# A minibinder against Psb28, substitution by substitution

A phenylalanine in a C-terminal tail marks this site on the photosystem II reaction center Psb28 protein of *Acaryochloris marina*. Nearby lie a methionine-bearing helix and a strand rich in charged residues.

Target sequence: MSAAIQFIRGVDEEVIPDVRLTRAKDGSSGRAIFYFENPNLIQEGKLEVMGMYLQDEEGELTTLDVSAKFVNGKPHAIEANYDMKSEEEWDRFMRFMNRYAESHGLGFSKS

Starting 64-residue minibinder: MKKVFDVKFFIDGRWIPHEVEADADATLNEQFDKAFERLDEIEKERGLKDKKKGYVEFTFSAKN

Computed backbone of the complex, before any changes:
Amino acid sequence: MSAAIQFIRGVDEEVIPDVRLTRAKDGSSGRAIFYFENPNLIQEGKLEVMGMYLQDEEGELTTLDVSAKFVNGKPHAIEANYDMKSEEEWDRFMRFMNRYAESHGLGFSKS
Amino acid sequence: MKKVFDVKFFIDGRWIPHEVEADADATLNEQFDKAFERLDEIEKERGLKDKKKGYVEFTFSAKN
């Protein structure tokens, strides 16, 4: 198994998110905000999301800061926040992101 | 081999769009390194040398 994102452990989410990735200048903190528009979980009618699980060859990174976004009372997107509080946590997350991006063809922001 | 990447810097309590040059095949870590170098330059030019609340933001997504 290469890198994958899961909302239910063992079930890969195939919709590719937009990721907004923020890093503090002093290296003290980082945050990744994942935004999944109409993810497979919503398309399959599974609305009880407890967390987001980032899986790769090194193991699992977990966040419970996950919420559904609704439009006209219907779930439309899932947003998840992954916080990092050290350079070590940032480096570990970045290894996951590089693997995931390579496996799924994510592009970096461009000009 | 150089490309210009869009970023946002947090300067004086505001997110301000900027551009940062890095190799086209730069890793995300390398892009952040270049972005922080540019942020340091901008802060120095504006007389903000002791500010510790600077942030850099990148966005990336699937190619369609």

The phenylalanine is target F108. At the start, binder strand 3 pairs with the target backbone from V19 to R23, helix 1 lies across the site, and strand 1 meets the tail. Structures and binding effects here are plausible computed guesses, and none is measured. Each candidate is made from the baseline, the best design so far.

## 1. D6->G

Binder D6, in strand 1, rests against target S111 and hydrogen-bonds to it. Placed in the baseline, D6->G leaves predicted binding about where it was. Glycine gives up those contacts but forms a backbone hydrogen bond with target K110, which may compensate. The baseline keeps D6.

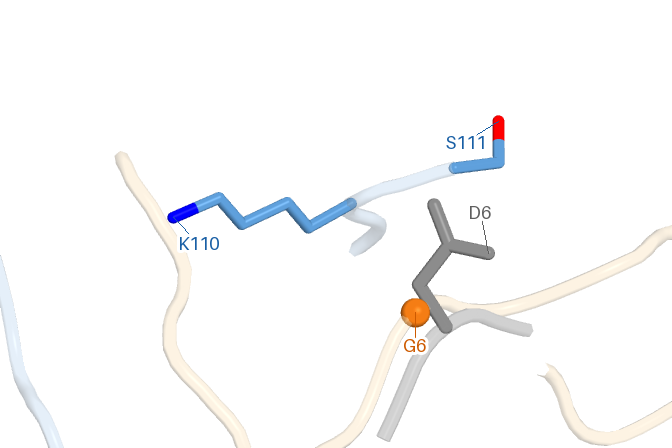
D6->G beside target K110 and S111, with the old side chain gray, the new one orange and target residues blue. Here and below, any dashes link polar atoms that lie close in one sampled model; only those that persist from model to model count as bonds in the text.

## 2. F60->L

Binder F60, in strand 3, pairs with the backbone of target V19 and nestles among V19, M97, L106 and F108. Given F60->L, predicted binding rises. Leucine retains these contacts and adds target G107, while binder F5 and F32 now reach F108. A smaller hydrophobic side chain may let the tail settle closer. This candidate becomes the baseline.

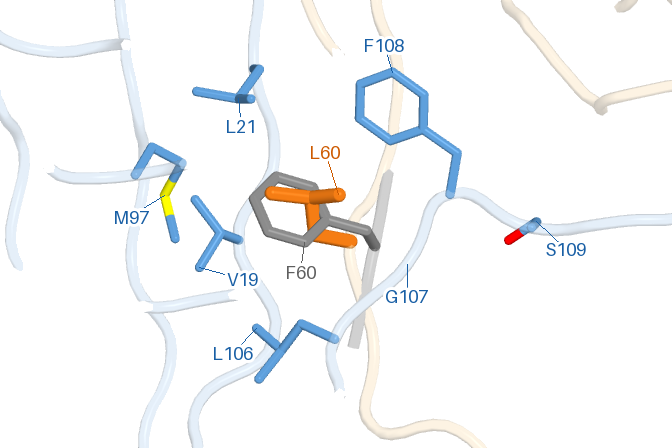
F60->L among target V19, M97, L106, G107 and F108.

## 3. L39->W

Binder L39, in helix 1, only grazes target K25. The computed verdict on L39->W is essentially unchanged binding. The indole lies against K25, but binder F36 loses target A24 and binder W15 loses target T22, so gains and losses may cancel. L39 stays.

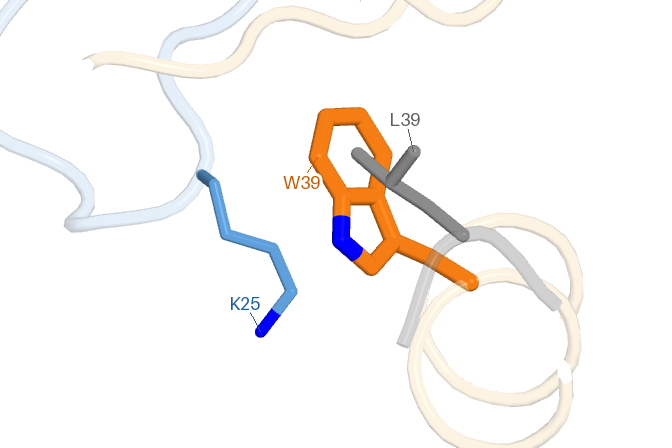
L39->W beside target K25.

## 4. A24->T + Q31->V + L60->H

Binder loop residue A24 skims target K110, Q31 in helix 1 touches target F108, and L60 fills the hydrophobic pocket. Modelled affinity after these substitutions stands far below that of the baseline, which is retained.

T24 still skims K110, and V31 loses F108. H60 keeps its backbone pairing and F108 contact and hydrogen-bonds to target G107, but no longer nestles against V19, M97 or L106. A polar ring in a greasy pocket is a plausible cause, though it is not tested alone.

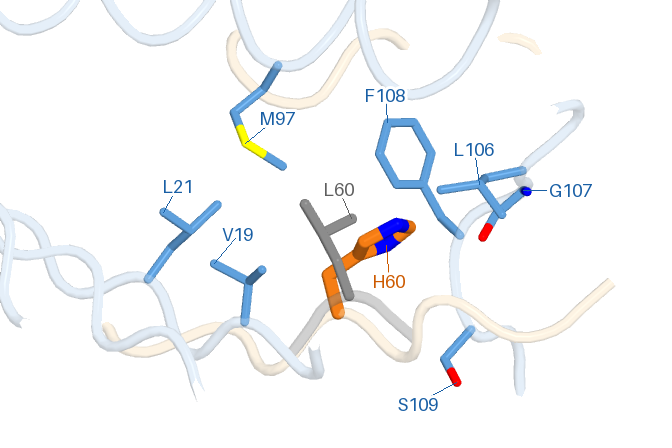
L60->H among target V19, M97, L106, G107 and F108.

## 5. D40->E

Binder D40, in helix 1, forms a salt bridge with target K25. Following D40->E, the binder is expected to hold about as tightly as the baseline. Glutamate touches K25 without the bridge, and new contacts from binder K51 and K52 to target K25 and D26 may offset the loss. D40 stays.

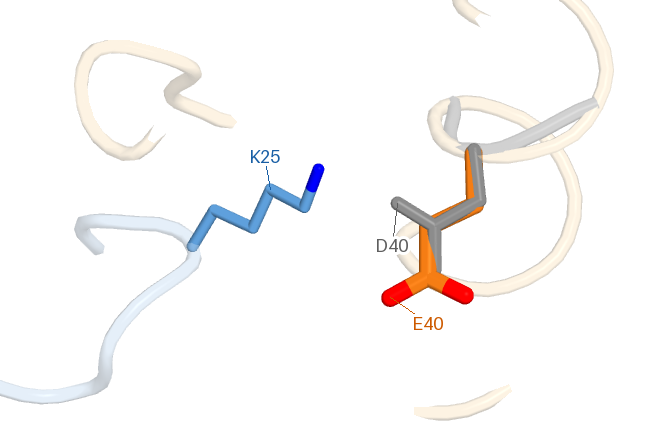
D40->E beside target K25.

## 6. W15->L + K53->N

Binder W15, in strand 2, leans on target T22, and loop residue K53 hydrogen-bonds to target S28. Together, the substitutions shift predicted binding unfavorably. Neither new residue keeps a steady target contact, probably because both are too short. Their shares of the loss cannot be separated, and neither is kept.

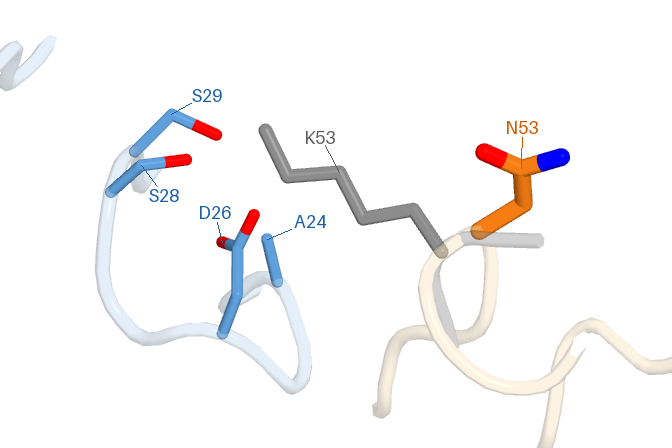
K53->N near target A24, D26, S28 and S29.

## 7. K53->Y + E57->D

Binder K53 bonds to target S28, while E57 in strand 3 makes a salt bridge with target R20 and a hydrogen bond with T22. With this pair, computed binding drops sharply. D57 preserves the glutamate's interactions, but Y53 loses its hold, and contacts with the target tail rearrange. Both candidates that remove K53 fare worse, hinting that its bond matters, although neither isolates it. The baseline stands.

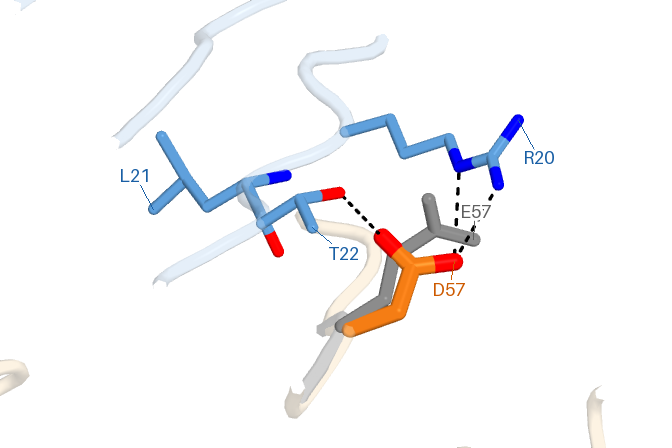
E57->D beside target R20, L21 and T22.

## 8. K3->V + S61->Q

Binder K3, in strand 1, sits near the like charge of target K110, and S61 in strand 3 pairs with the backbone of target G107. The predicted verdict is about the same binding. V3 has no steady contact, while Q61 keeps the pairing and adds a hydrogen bond to target S109. Both changes may count for little because water screens charges and competes for hydrogen bonds. Neither is carried forward.

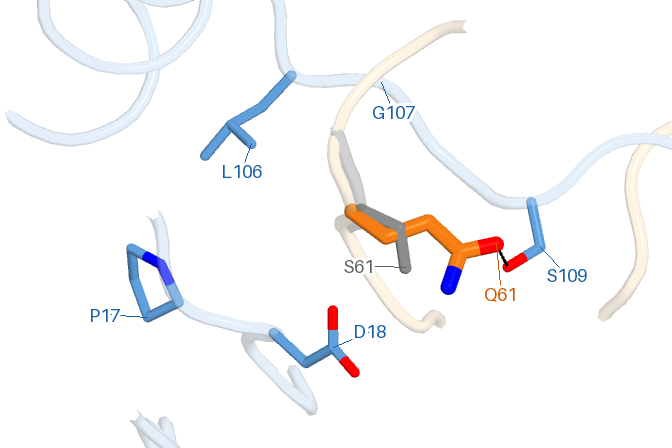
S61->Q near target D18, G107 and S109.

## 9. T59->W

Binder T59, in strand 3, shares a backbone hydrogen bond with target S109. Predicted affinity after T59->W stands below that of the baseline. Tryptophan keeps the bond and leans on target R20, but binder F32 loses target F108 and strand 1 shifts its contacts with the tail. The bulky ring may disturb the surrounding fit. T59 stays.

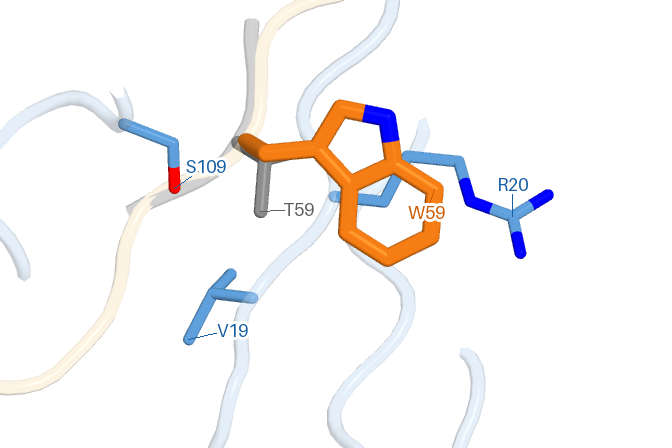
T59->W beside target V19, R20 and S109.

## 10. F58->M + S61->R + K63->E

Binder F58, in strand 3, pairs with target L21 and touches F108. Binder S61 pairs with target G107, and loop residue K63 bonds to the backbone of target G105 while lying along G105 to G107. Following these substitutions, the binder is predicted to bind far more tightly, and it becomes the baseline.

R61 adds a salt bridge to target D18, while M58 and E63 keep their predecessors' contacts. The new charge pair may help, as may a flexible methionine beside F108, but no single substitution can take the credit.

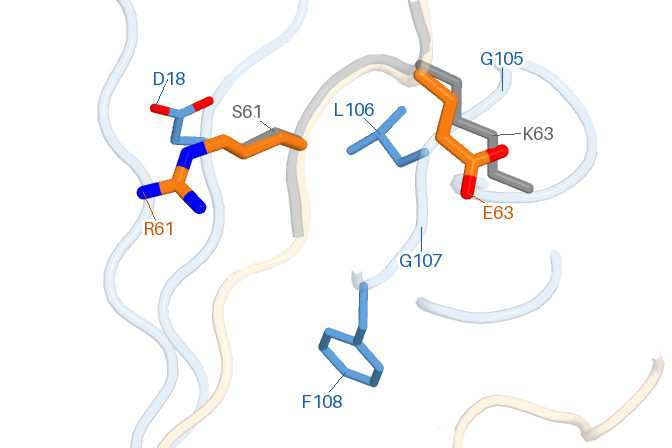
S61->R + K63->E near target D18, G105, L106 and G107.

## 11. K3->M + L28->V + A62->N

Binder L28, in helix 1, touches target M94, M97, N98 and F108. Binder K3 only brushes target F108, as A62 in strand 3 does target I16, G105 and L106. In the baseline, this trio shifts modelled binding strongly for the worse and is set aside.

V28 keeps M94 and F108 but loses M97 and N98, while M3 and N62 make only glancing contacts. Valine's shorter reach and weaker helix preference may be responsible, though asparagine could also unsettle the strand.

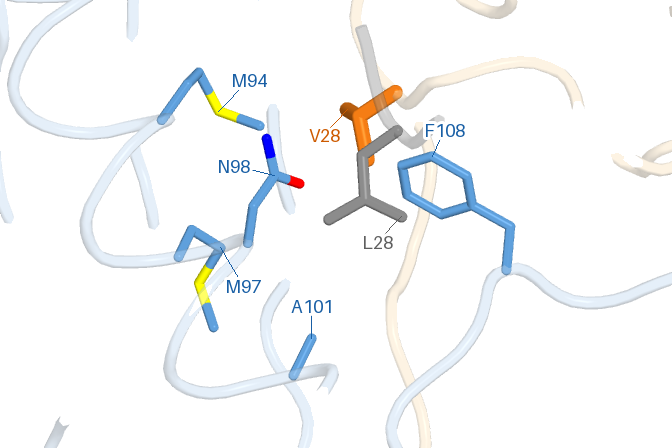
L28->V among target M94, M97, N98, A101 and F108.

## 12. D25->G + Q31->V + T59->V

Binder loop residue D25 has no steady target contact, Q31 touches target F108, and T59 now rests on target R20. Given these substitutions, predicted binding drops. G25 stays out of contact, both valines keep the old partners, and V59 adds a backbone bond to target S109. These contacts do not explain the loss, which might arise within the binder's own fold. The baseline stands.

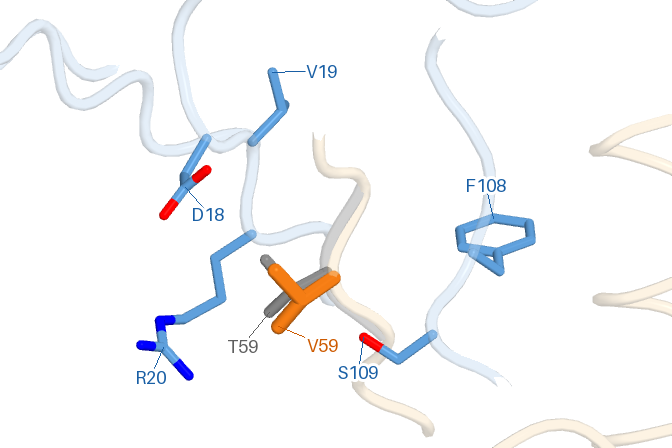
T59->V near target D18, R20, F108 and S109.

## 13. T59->V + E63->L

Binder T59 rests on target R20, and E63 runs along target G105 to G107. The computed verdict is slightly improved binding. Both new residues keep the same partners, and binder E57 loses its hydrogen bond to target T22, so the contacts offer no clear reason. Valine's strand preference or leucine's nonpolar surface could contribute. Both enter the baseline.

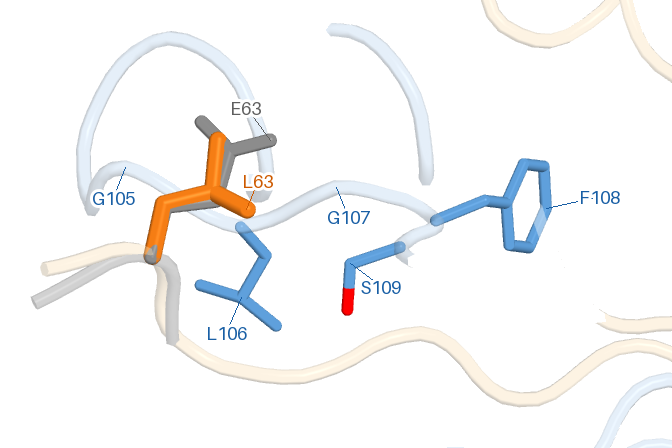
E63->L beside target G105, L106 and G107.

## 14. E19->R + E57->W

Binder E19, in strand 2, forms a salt bridge with target K110, as binder E57 does with target R20. Expected affinity after these substitutions stands about level with the baseline. Both bridges vanish: R19 touches K110 despite their like charges, and W57 lies against R20. The bridges may be worth little, or tryptophan against arginine may compensate. Neither substitution is kept.

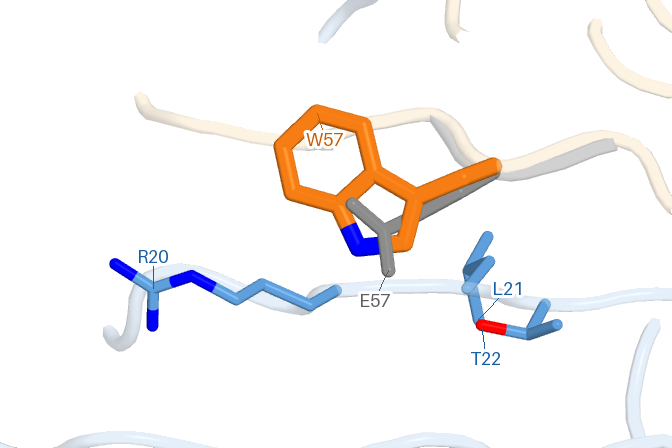
E57->W beside target R20, L21 and T22.

## 15. V59->T + R61->S

Binder V59 touches target R20, and R61 forms the salt bridge with target D18. Following this return to the starting residues, the binder is predicted to bind about as tightly as the baseline. T59 only grazes its target neighbors, while S61 hydrogen-bonds to D18 and keeps the backbone pairing with G107. The salt bridge therefore seems replaceable here. The baseline is unchanged.

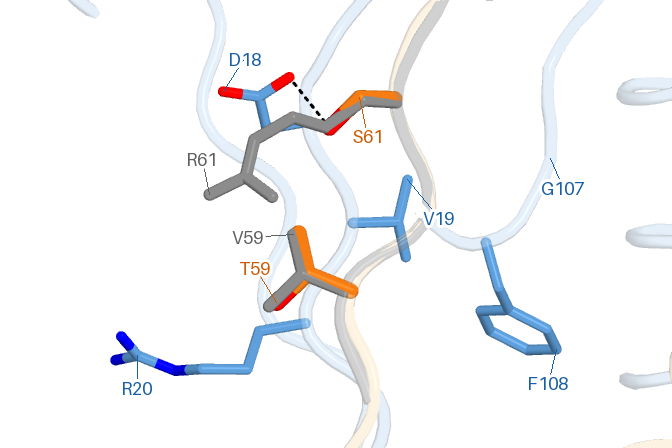
V59->T + R61->S near target D18, R20 and G107.

## The resulting design

Candidate 13 is the best overall, with predicted binding far better than at the start. It carries F58->M + T59->V + F60->L + S61->R + K63->L.

Final sequence: MKKVFDVKFFIDGRWIPHEVEADADATLNEQFDKAFERLDEIEKERGLKDKKKGYVEMVLRALN

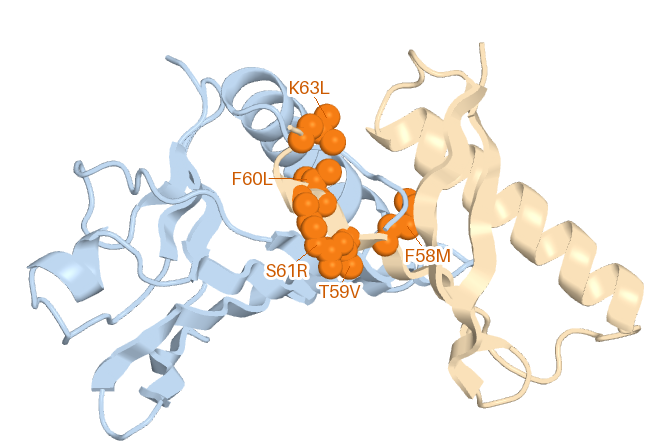
The final complex, with the target pale blue, the binder pale orange and side chains that differ from the start as orange spheres.

## What this target wants

The predictions favor a binder strand that pairs with target V19 to R23 on one side and the tail at G105 and G107 on the other. Hydrophobic side chains gather around target F108, including binder F5, L28, F32, M58 and L60. The clearest preference is at binder position 60, where leucine outperforms phenylalanine. M58, V59, R61 and L63 are supported only in combinations, and position 61 appears able to meet target D18 with either arginine or serine.

At the rim, the favored design keeps acidic side chains near target K25, binder W15 on target T22 and binder K53 on target S28. Several salt bridges can nevertheless be traded for other contacts at little predicted cost.

The predictions disfavor tryptophan at binder position 59. Less certainly, because the substitutions come in groups, they also argue against histidine at 60, shorter side chains at 15 and 28, valine at 31 and replacing K53.